User: The target is a peptidase A2 domain-containing protein from the Patescibacteria group, possibly just one domain of it.

Target sequence: MPVTFPFKKEKSAIFGVIQRPIAEVLFQHTEKDLWQPITMLVDTGADYTLLPKFLASVLGVKLVKEVRVIVTKGVGGQSRVFLLKKAVRVKIGDFTRQIPVGFLDNNFIPPLLGRQAFLETFKVTFDRFTVTFE

Starting nanobody: QVQLQESGGGLVQPGGSLRLSCAASGFTSPYGLMSWVRQAPGEGREWVSDILVIDGFTYYADSVKGRFTIARDNVKNTLYLLMDSLKSDDTAVYYCARRDPDDGFFTLTRYWGQGTQVTVSS

Predicted starting complex, target first:
């Protein structure tokens, strides 16, 4: 079944009101029997899904032995990424995927939903101010 | 109603130590981030340290690693910053802050205390 999300309206100091493509994605917790909903920015520019570091604790992820630390460069300079060694199980609507997940050493970004094993496996349609996964 | 009140600032000599406190009340999210942020004269605010409320995991700016320690007393709802080996460039107003996520963890709402002055001079 296709799943559709309306864009999220936000205030912008420069543009007044902007609308950002978002999706609700359920992340399987590593220790508890629960699916954690996370609202994510749909980001076709992201090679893989990237979460702010504090969400590791929310998902029960230990950032010492379960990760590979990499340094990445982007707009705004260098950042550390704690890349999980194991894929994470996620759900969007009725679809399930196992995806690579990195935790950025920066708690000031929104969760970013990226291409590897997720966006690239869907027909993703941006139609005005909705995004659909099928 | 949420509140953040800092205390413990003052004048200290280089190499000295100081402990800042922040009393927090009215916050309900278990996933909040409590922070110390400082602002030197004529500069923007500089993030110093975070502690995650739910598990106590800590984060530090490179400029303070090894010298500063963030800690939280869960019973008193009090945040601390233990500052050792203080330098003149640590002189700033230190703010206690809290960021609470929304239900989807997309947006963090930020709350600020009023600040406490730390002055490091000989």
């Amino acid at each position: 079944m296709p799943v559709t999300f309306p864009f999220k309206k936000e205030k912008s100091a420069i543009f007044g009101v902007i609308q950002r493509p978002i999706a609700e994605v359920l992340f399987q917790h590593t220790e508890k029997d629960l699916w954690q909903p996370i609202t994510m920015l749909v980001d076709t520019g992201a090679d893989y899904t990237l979460l702010p570091k504090f969400l590791a604790s929310v998902l029960g992820v230990k950032l010492v032995k379960e990760v590979r630390v990499i340094v990445t460069k982007g707009v705004g300079g260098q950042s550390r990424v704690f890349l999980l060694k194991k894929a994470v199980r996620v759900k969007i609507g009725d679809f399930t995927r196992q995806i690579p997940v990195g935790f950025l050493d920066n708690n000031f970004i929104p969760p970013l939903l990226g291409r590897q094993a997720f966006l690239e496996t869907f027909k993703v349609t941006f139609d005005r101010f909705t995004v659909t996964f099928e | 109603q949420v509140q953040l009140q800092e205390s413990g600032g003052g004048l200290v000599q280089p190499g000295g130590s100081l402990r800042l406190s922040c009393a927090a009340s009215g916050f309900t999210s278990p996933y909040g981030l409590m922070s110390w942020v400082r602002q030197a004269p004529g500069e923007g605010r500089e993030w110093v340290s975070d502690i995650l409320v739910i598990d106590g995991f800590t984060y530090y700016a490179d400029s303070v690693k090894g010298r500063f320690t963030i800690a939280r007393d869960n019973v008193k709802n009090t945040l601390y910053l233990l500052m050792d080996s203080l330098k003149s460039d640590d002189t700033a107003v230190y703010y206690c802050a809290r960021r609470d996520p929304d239900d989807g963890f997309f947006t963090l709402t930020r709350y600020w205390g009023q600040g406490t002055q730390v002055t490091v001079s000989s």

Where is the site?

Reply: It spans a helix (target K53 to V58), strands including K8, I22 and T39 to L41, and a loop bearing N107, F108 and P110. Numbering is sequential along each chain, without an antibody scheme. All structures and outcomes here are computed rather than measured, so real binding may differ.

User: Binder F57 in CDR2 grazes target K53 and S57, and R110 in CDR3 grazes target F108. Rate F57Y/R110E as positive, negative or null for affinity.

Reply: Positive, by prediction, so this becomes the parent sequence. Y57 brushes target S57 and E110 brushes target F108, contacts too slight to explain the gain.

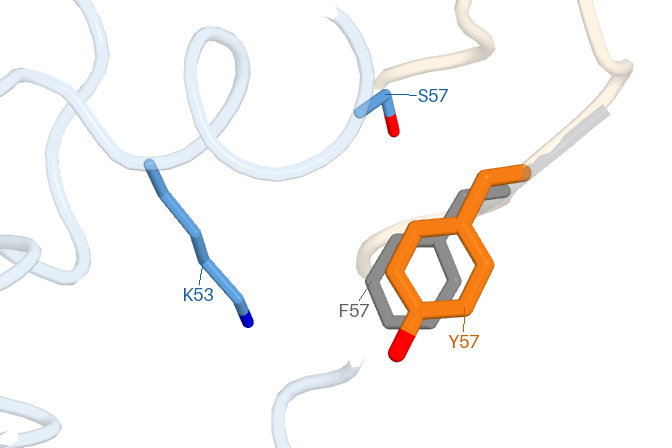
F57Y beside target K53 and S57, with the old side chain gray, the new one orange and target residues blue. Throughout, dashed lines are the polar contacts of just the one model drawn; the discussion ignores those that don't recur across predictions.

User: P30 in CDR1 has no lasting target contact. Does P30K push affinity up or down?

Reply: Up, in the model, and the change is kept. K30 finds no steady partner either, so the cause is unclear.

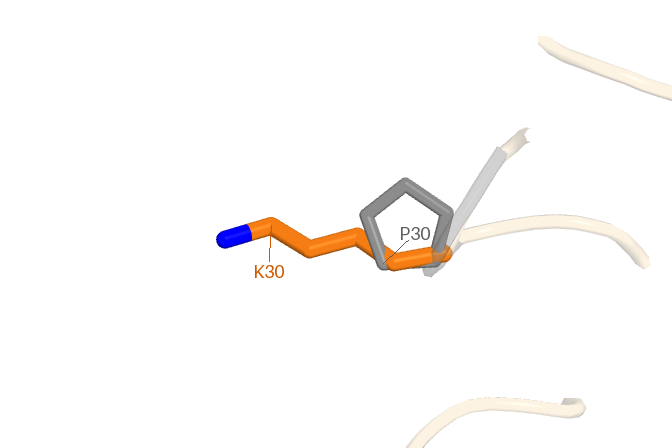
P30K, with no target residue near enough to draw.

User: Binder Y57 now rests against target K53, and F105 in CDR3 against target F54, L55 and V58. Following Y57V/F105E, how does binding compare with the parent sequence?

Reply: It is predicted to be far worse, with no reliable pose. A carboxylate probably suits that hydrophobic helix face poorly, though Y57V may contribute.

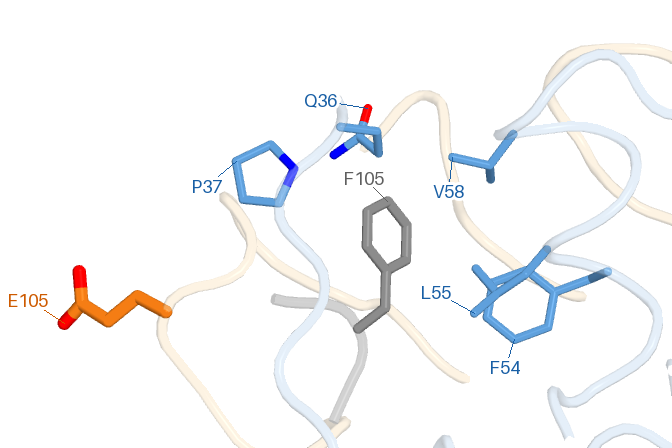
F105E laid onto the parent pose, near target F54, L55 and V58.

User: In CDR3, P101 touches target F54, while F106 nestles among target K8, I22, T39, M40, L41 and P110. What is the expected affinity change for P101V/F106Y?

Reply: A large predicted decrease, leaving the binder's placement uncertain. Losing proline may loosen the loop, or the added hydroxyl may fit the pocket badly.

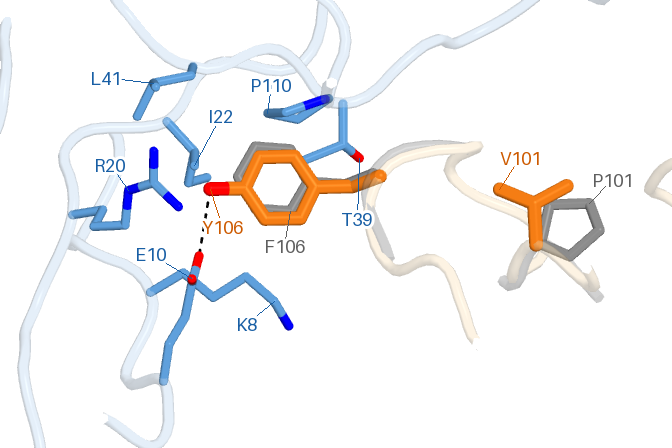
P101V/F106Y, with target residues including I22, L41 and P110.

User: L108 in CDR3 only skims target F54. Would L108V make a stronger or weaker binder?

Reply: Much weaker, the model suggests. V108 keeps no steady target contact. The shorter, beta-branched side chain may lack reach or distort CDR3.

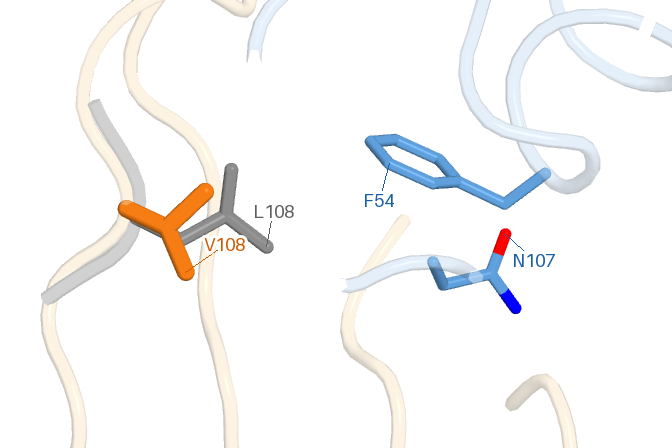
L108V near target F54 and N107.

User: D50 in CDR2 hydrogen-bonds to target N107. Is D50N positive, negative or null?

Reply: Strongly negative in the prediction, and no dependable complex emerges. The amide is similar in size, so the carboxylate's charge or its second acceptor oxygen probably matters.

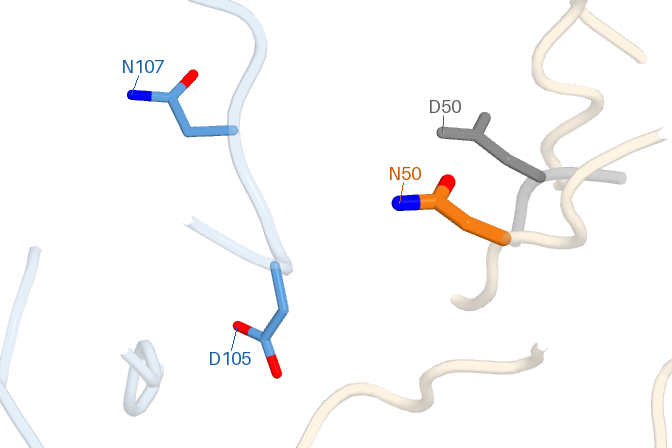
D50N near target D105 and N107.

User: R99 in CDR3 hydrogen-bonds to the backbone of target N107 and lies against target F108. Which way does R99N move affinity?

Reply: Down, as computed. N99 still touches target F108, but the hydrogen bond goes, as does the contact between binder W47 and target F108. Asparagine is probably too short to reach that backbone.

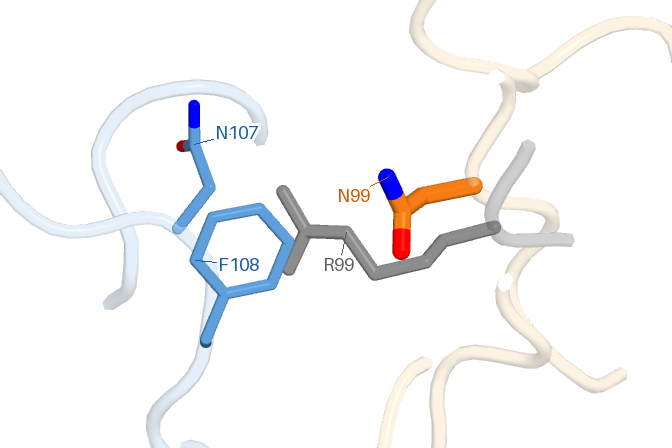
R99N beside target N107 and F108.

User: Y59 in CDR2 leans on target K53, while binder P101 and, faintly, L108 meet target F54. How does the Y59Q/P101L/L108V candidate compare?

Reply: Its modelled binding is far worse, without a convincing pose. L108V is damaging alone and could suffice, so the other changes cannot be judged.

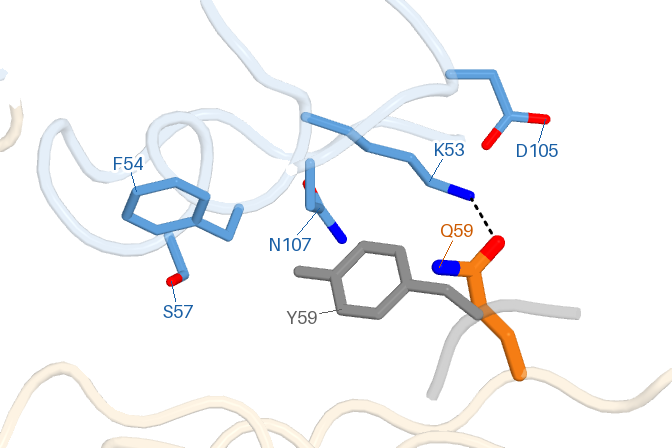
Y59Q near target K53, F54 and N107.

User: Binder R99 holds target N107 and F108, F105 covers the target helix, and T107 in CDR3 grazes target K8 and E10. What is expected for R99K/F105G/T107N?

Reply: A steep decrease in predicted affinity, with no trustworthy placement. Glycine removes a hydrophobic ring and adds flexibility, a plausible cause, though these changes are not separated.

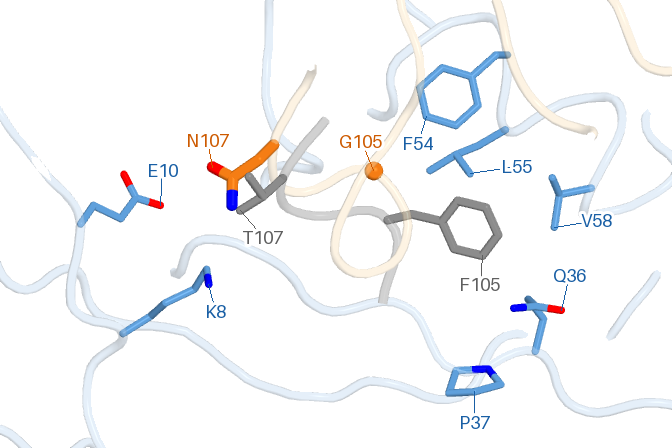
F105G/T107N, with target K8, E10, F54, L55 and V58.

User: I54 in CDR2 has no steady partner, while binder Y59 meets target K53 and binder L108 skims target F54. Is I54L/Y59V/L108M stronger or weaker?

Reply: Stronger, by prediction, making it the parent sequence. L54 reaches target S57, V59 touches target K53 and D105, and M108 still skims target F54. Binder framework K65 gains a salt bridge to target D105. The added contacts may help, but no single change can take the credit.

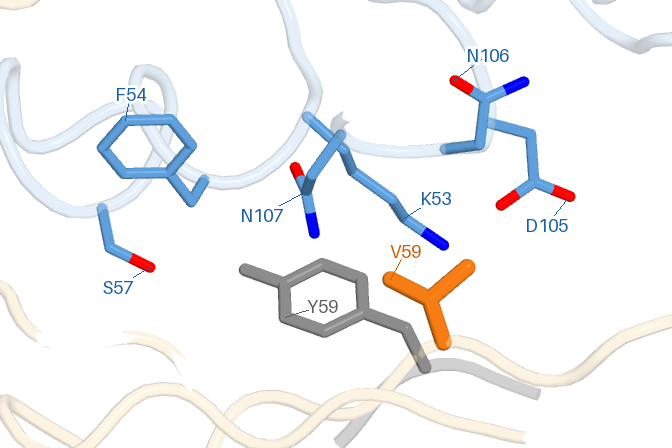
Y59V near target K53, F54 and D105.

User: D55 in CDR2 hydrogen-bonds to target S57. How would you rate D55S?

Reply: Very negative, according to the model, which cannot place the binder reliably. Serine can hydrogen-bond too, but may lack the reach or charge needed here.

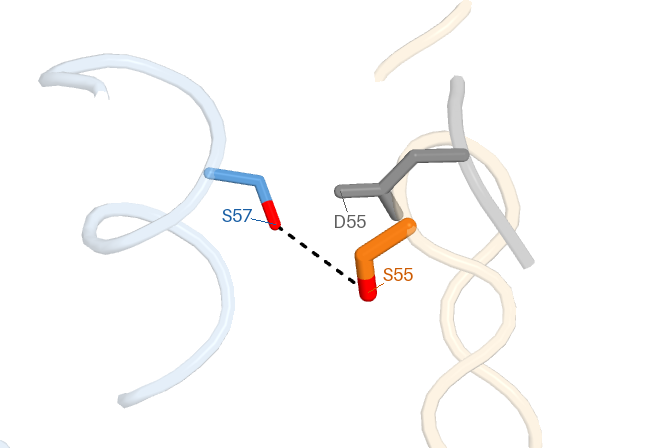
D55S beside target S57.

User: L52 in CDR2 contacts target F54. In CDR3, D103 brushes target P37, and G104 shares a backbone-to-backbone hydrogen bond with target T39. Does L52Y/D103L/G104M send affinity up or down?

Reply: Far down, computationally, with the pose unresolved. Tyrosine may crowd the helix, or replacing glycine may disturb the backbone pairing. D103L could also contribute.

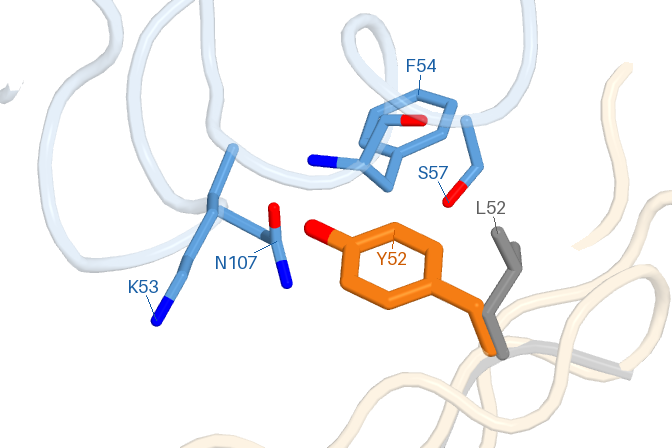
L52Y laid onto the parent pose, near target K53, F54, S57 and N107.

User: Binder F106 occupies the pocket around target I22, L41 and P110. How does F106R compare with the parent sequence?

Reply: It is expected to bind far worse, and no credible pose remains. Burying a positive charge in a largely nonpolar pocket beside target K8 is probably costly.

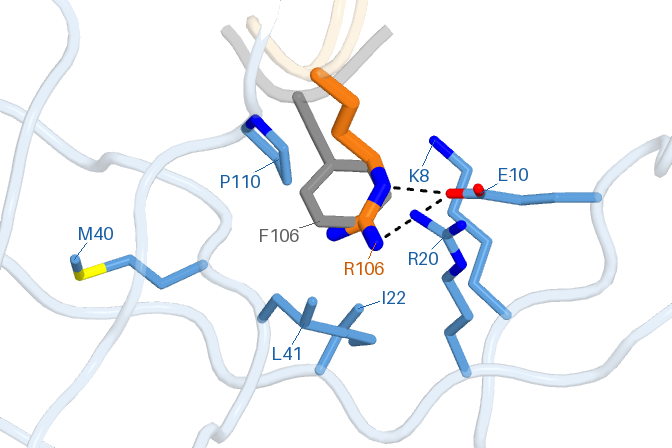
F106R among target K8, I22, L41 and P110.

User: Binder V59 touches target K53 and D105. What affinity change is expected from restoring tyrosine with V59Y?

Reply: A predicted increase, so it is carried forward. Y59 contacts target K53, F54 and N107, and binder L54 gains target V58. Binder Y57 loses its contact with target K53, and binder K65 its salt bridge. The ring's span from helix to loop seems to outweigh both losses.

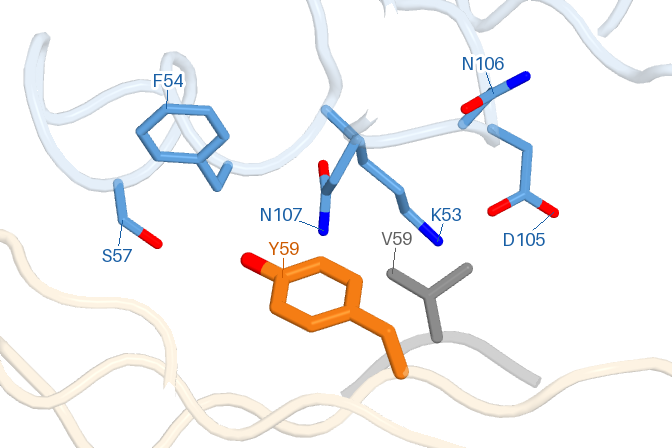
V59Y beside target K53, F54 and N107.

User: Binder F106 sits between the target strands and P110. Would F106D be stronger or weaker?

Reply: Much weaker, as modelled. D106 touches target K8 and T39, and both it and binder D102 form salt bridges to that lysine. These apparently cannot repay the lost hydrophobic contacts and possible repulsion from nearby target E10.

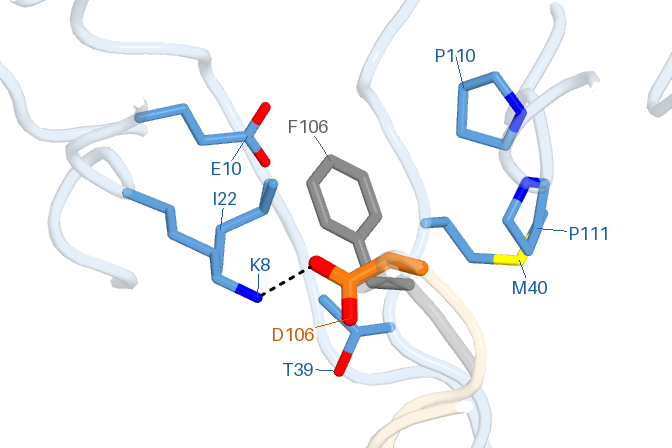
F106D near target K8, E10 and T39.

User: Binder D50 bonds to target N107, Y59 spans the target helix and loop, and F105 covers target F54, L55 and V58. Rate D50S/Y59H/F105M.

Reply: Heavily negative in the prediction, with no well-defined pose. Serine may lose the hydrogen bond, while histidine and methionine may cover the helix less well. Their separate effects are unknown.

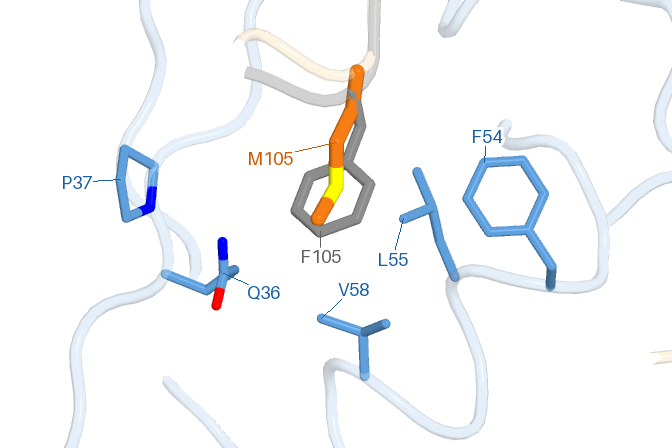
F105M near target F54, L55 and V58.

User: Which candidate ranks best overall?

Reply: The one carrying P30K/I54L/F57Y/L108M/R110E, predicted to bind far better than the start, with a confidently modelled interface.

Final sequence: QVQLQESGGGLVQPGGSLRLSCAASGFTSKYGLMSWVRQAPGEGREWVSDILVLDGYTYYADSVKGRFTIARDNVKNTLYLLMDSLKSDDTAVYYCARRDPDDGFFTMTEYWGQGTQVTVSS

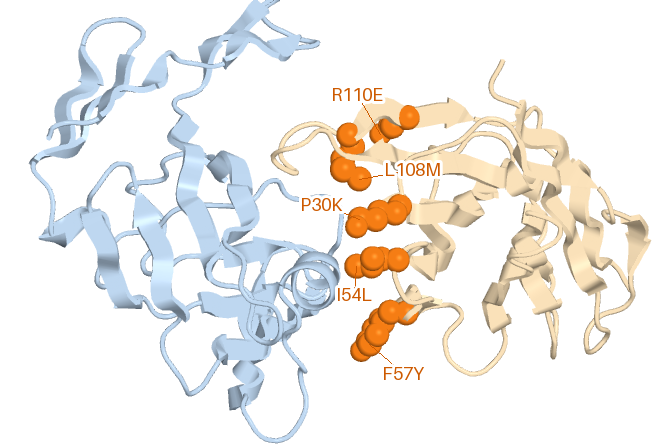
The final complex, with the target pale blue, the binder pale orange and side chains differing from the start as orange spheres.

User: What does this target want from a binder?

Reply: The predictions favor hydrophobic contacts flanked by well-placed hydrogen bonds. Binder F106 fills the pocket by the strands, while F105, Y31, L33, L52 and L54 cover the target helix around F54 and V58. Binder position 59 prefers tyrosine to valine, and 108 accommodates leucine or methionine.

For polar contacts, they favor aspartates at binder 50 and 55, facing target N107 and S57, and a long donor, R99, reaching the backbone of target N107. Binder R99 and W47 also contact target F108, and binder G104 pairs with the backbone of target T39.

They argue against charge at binder 106, valine at 108, neutralizing either aspartate and shortening R99 to asparagine. Replacing F105 or G104 also looks risky, though that evidence comes only from combined changes. A new salt bridge appears to be a poor trade for a well-seated aromatic ring.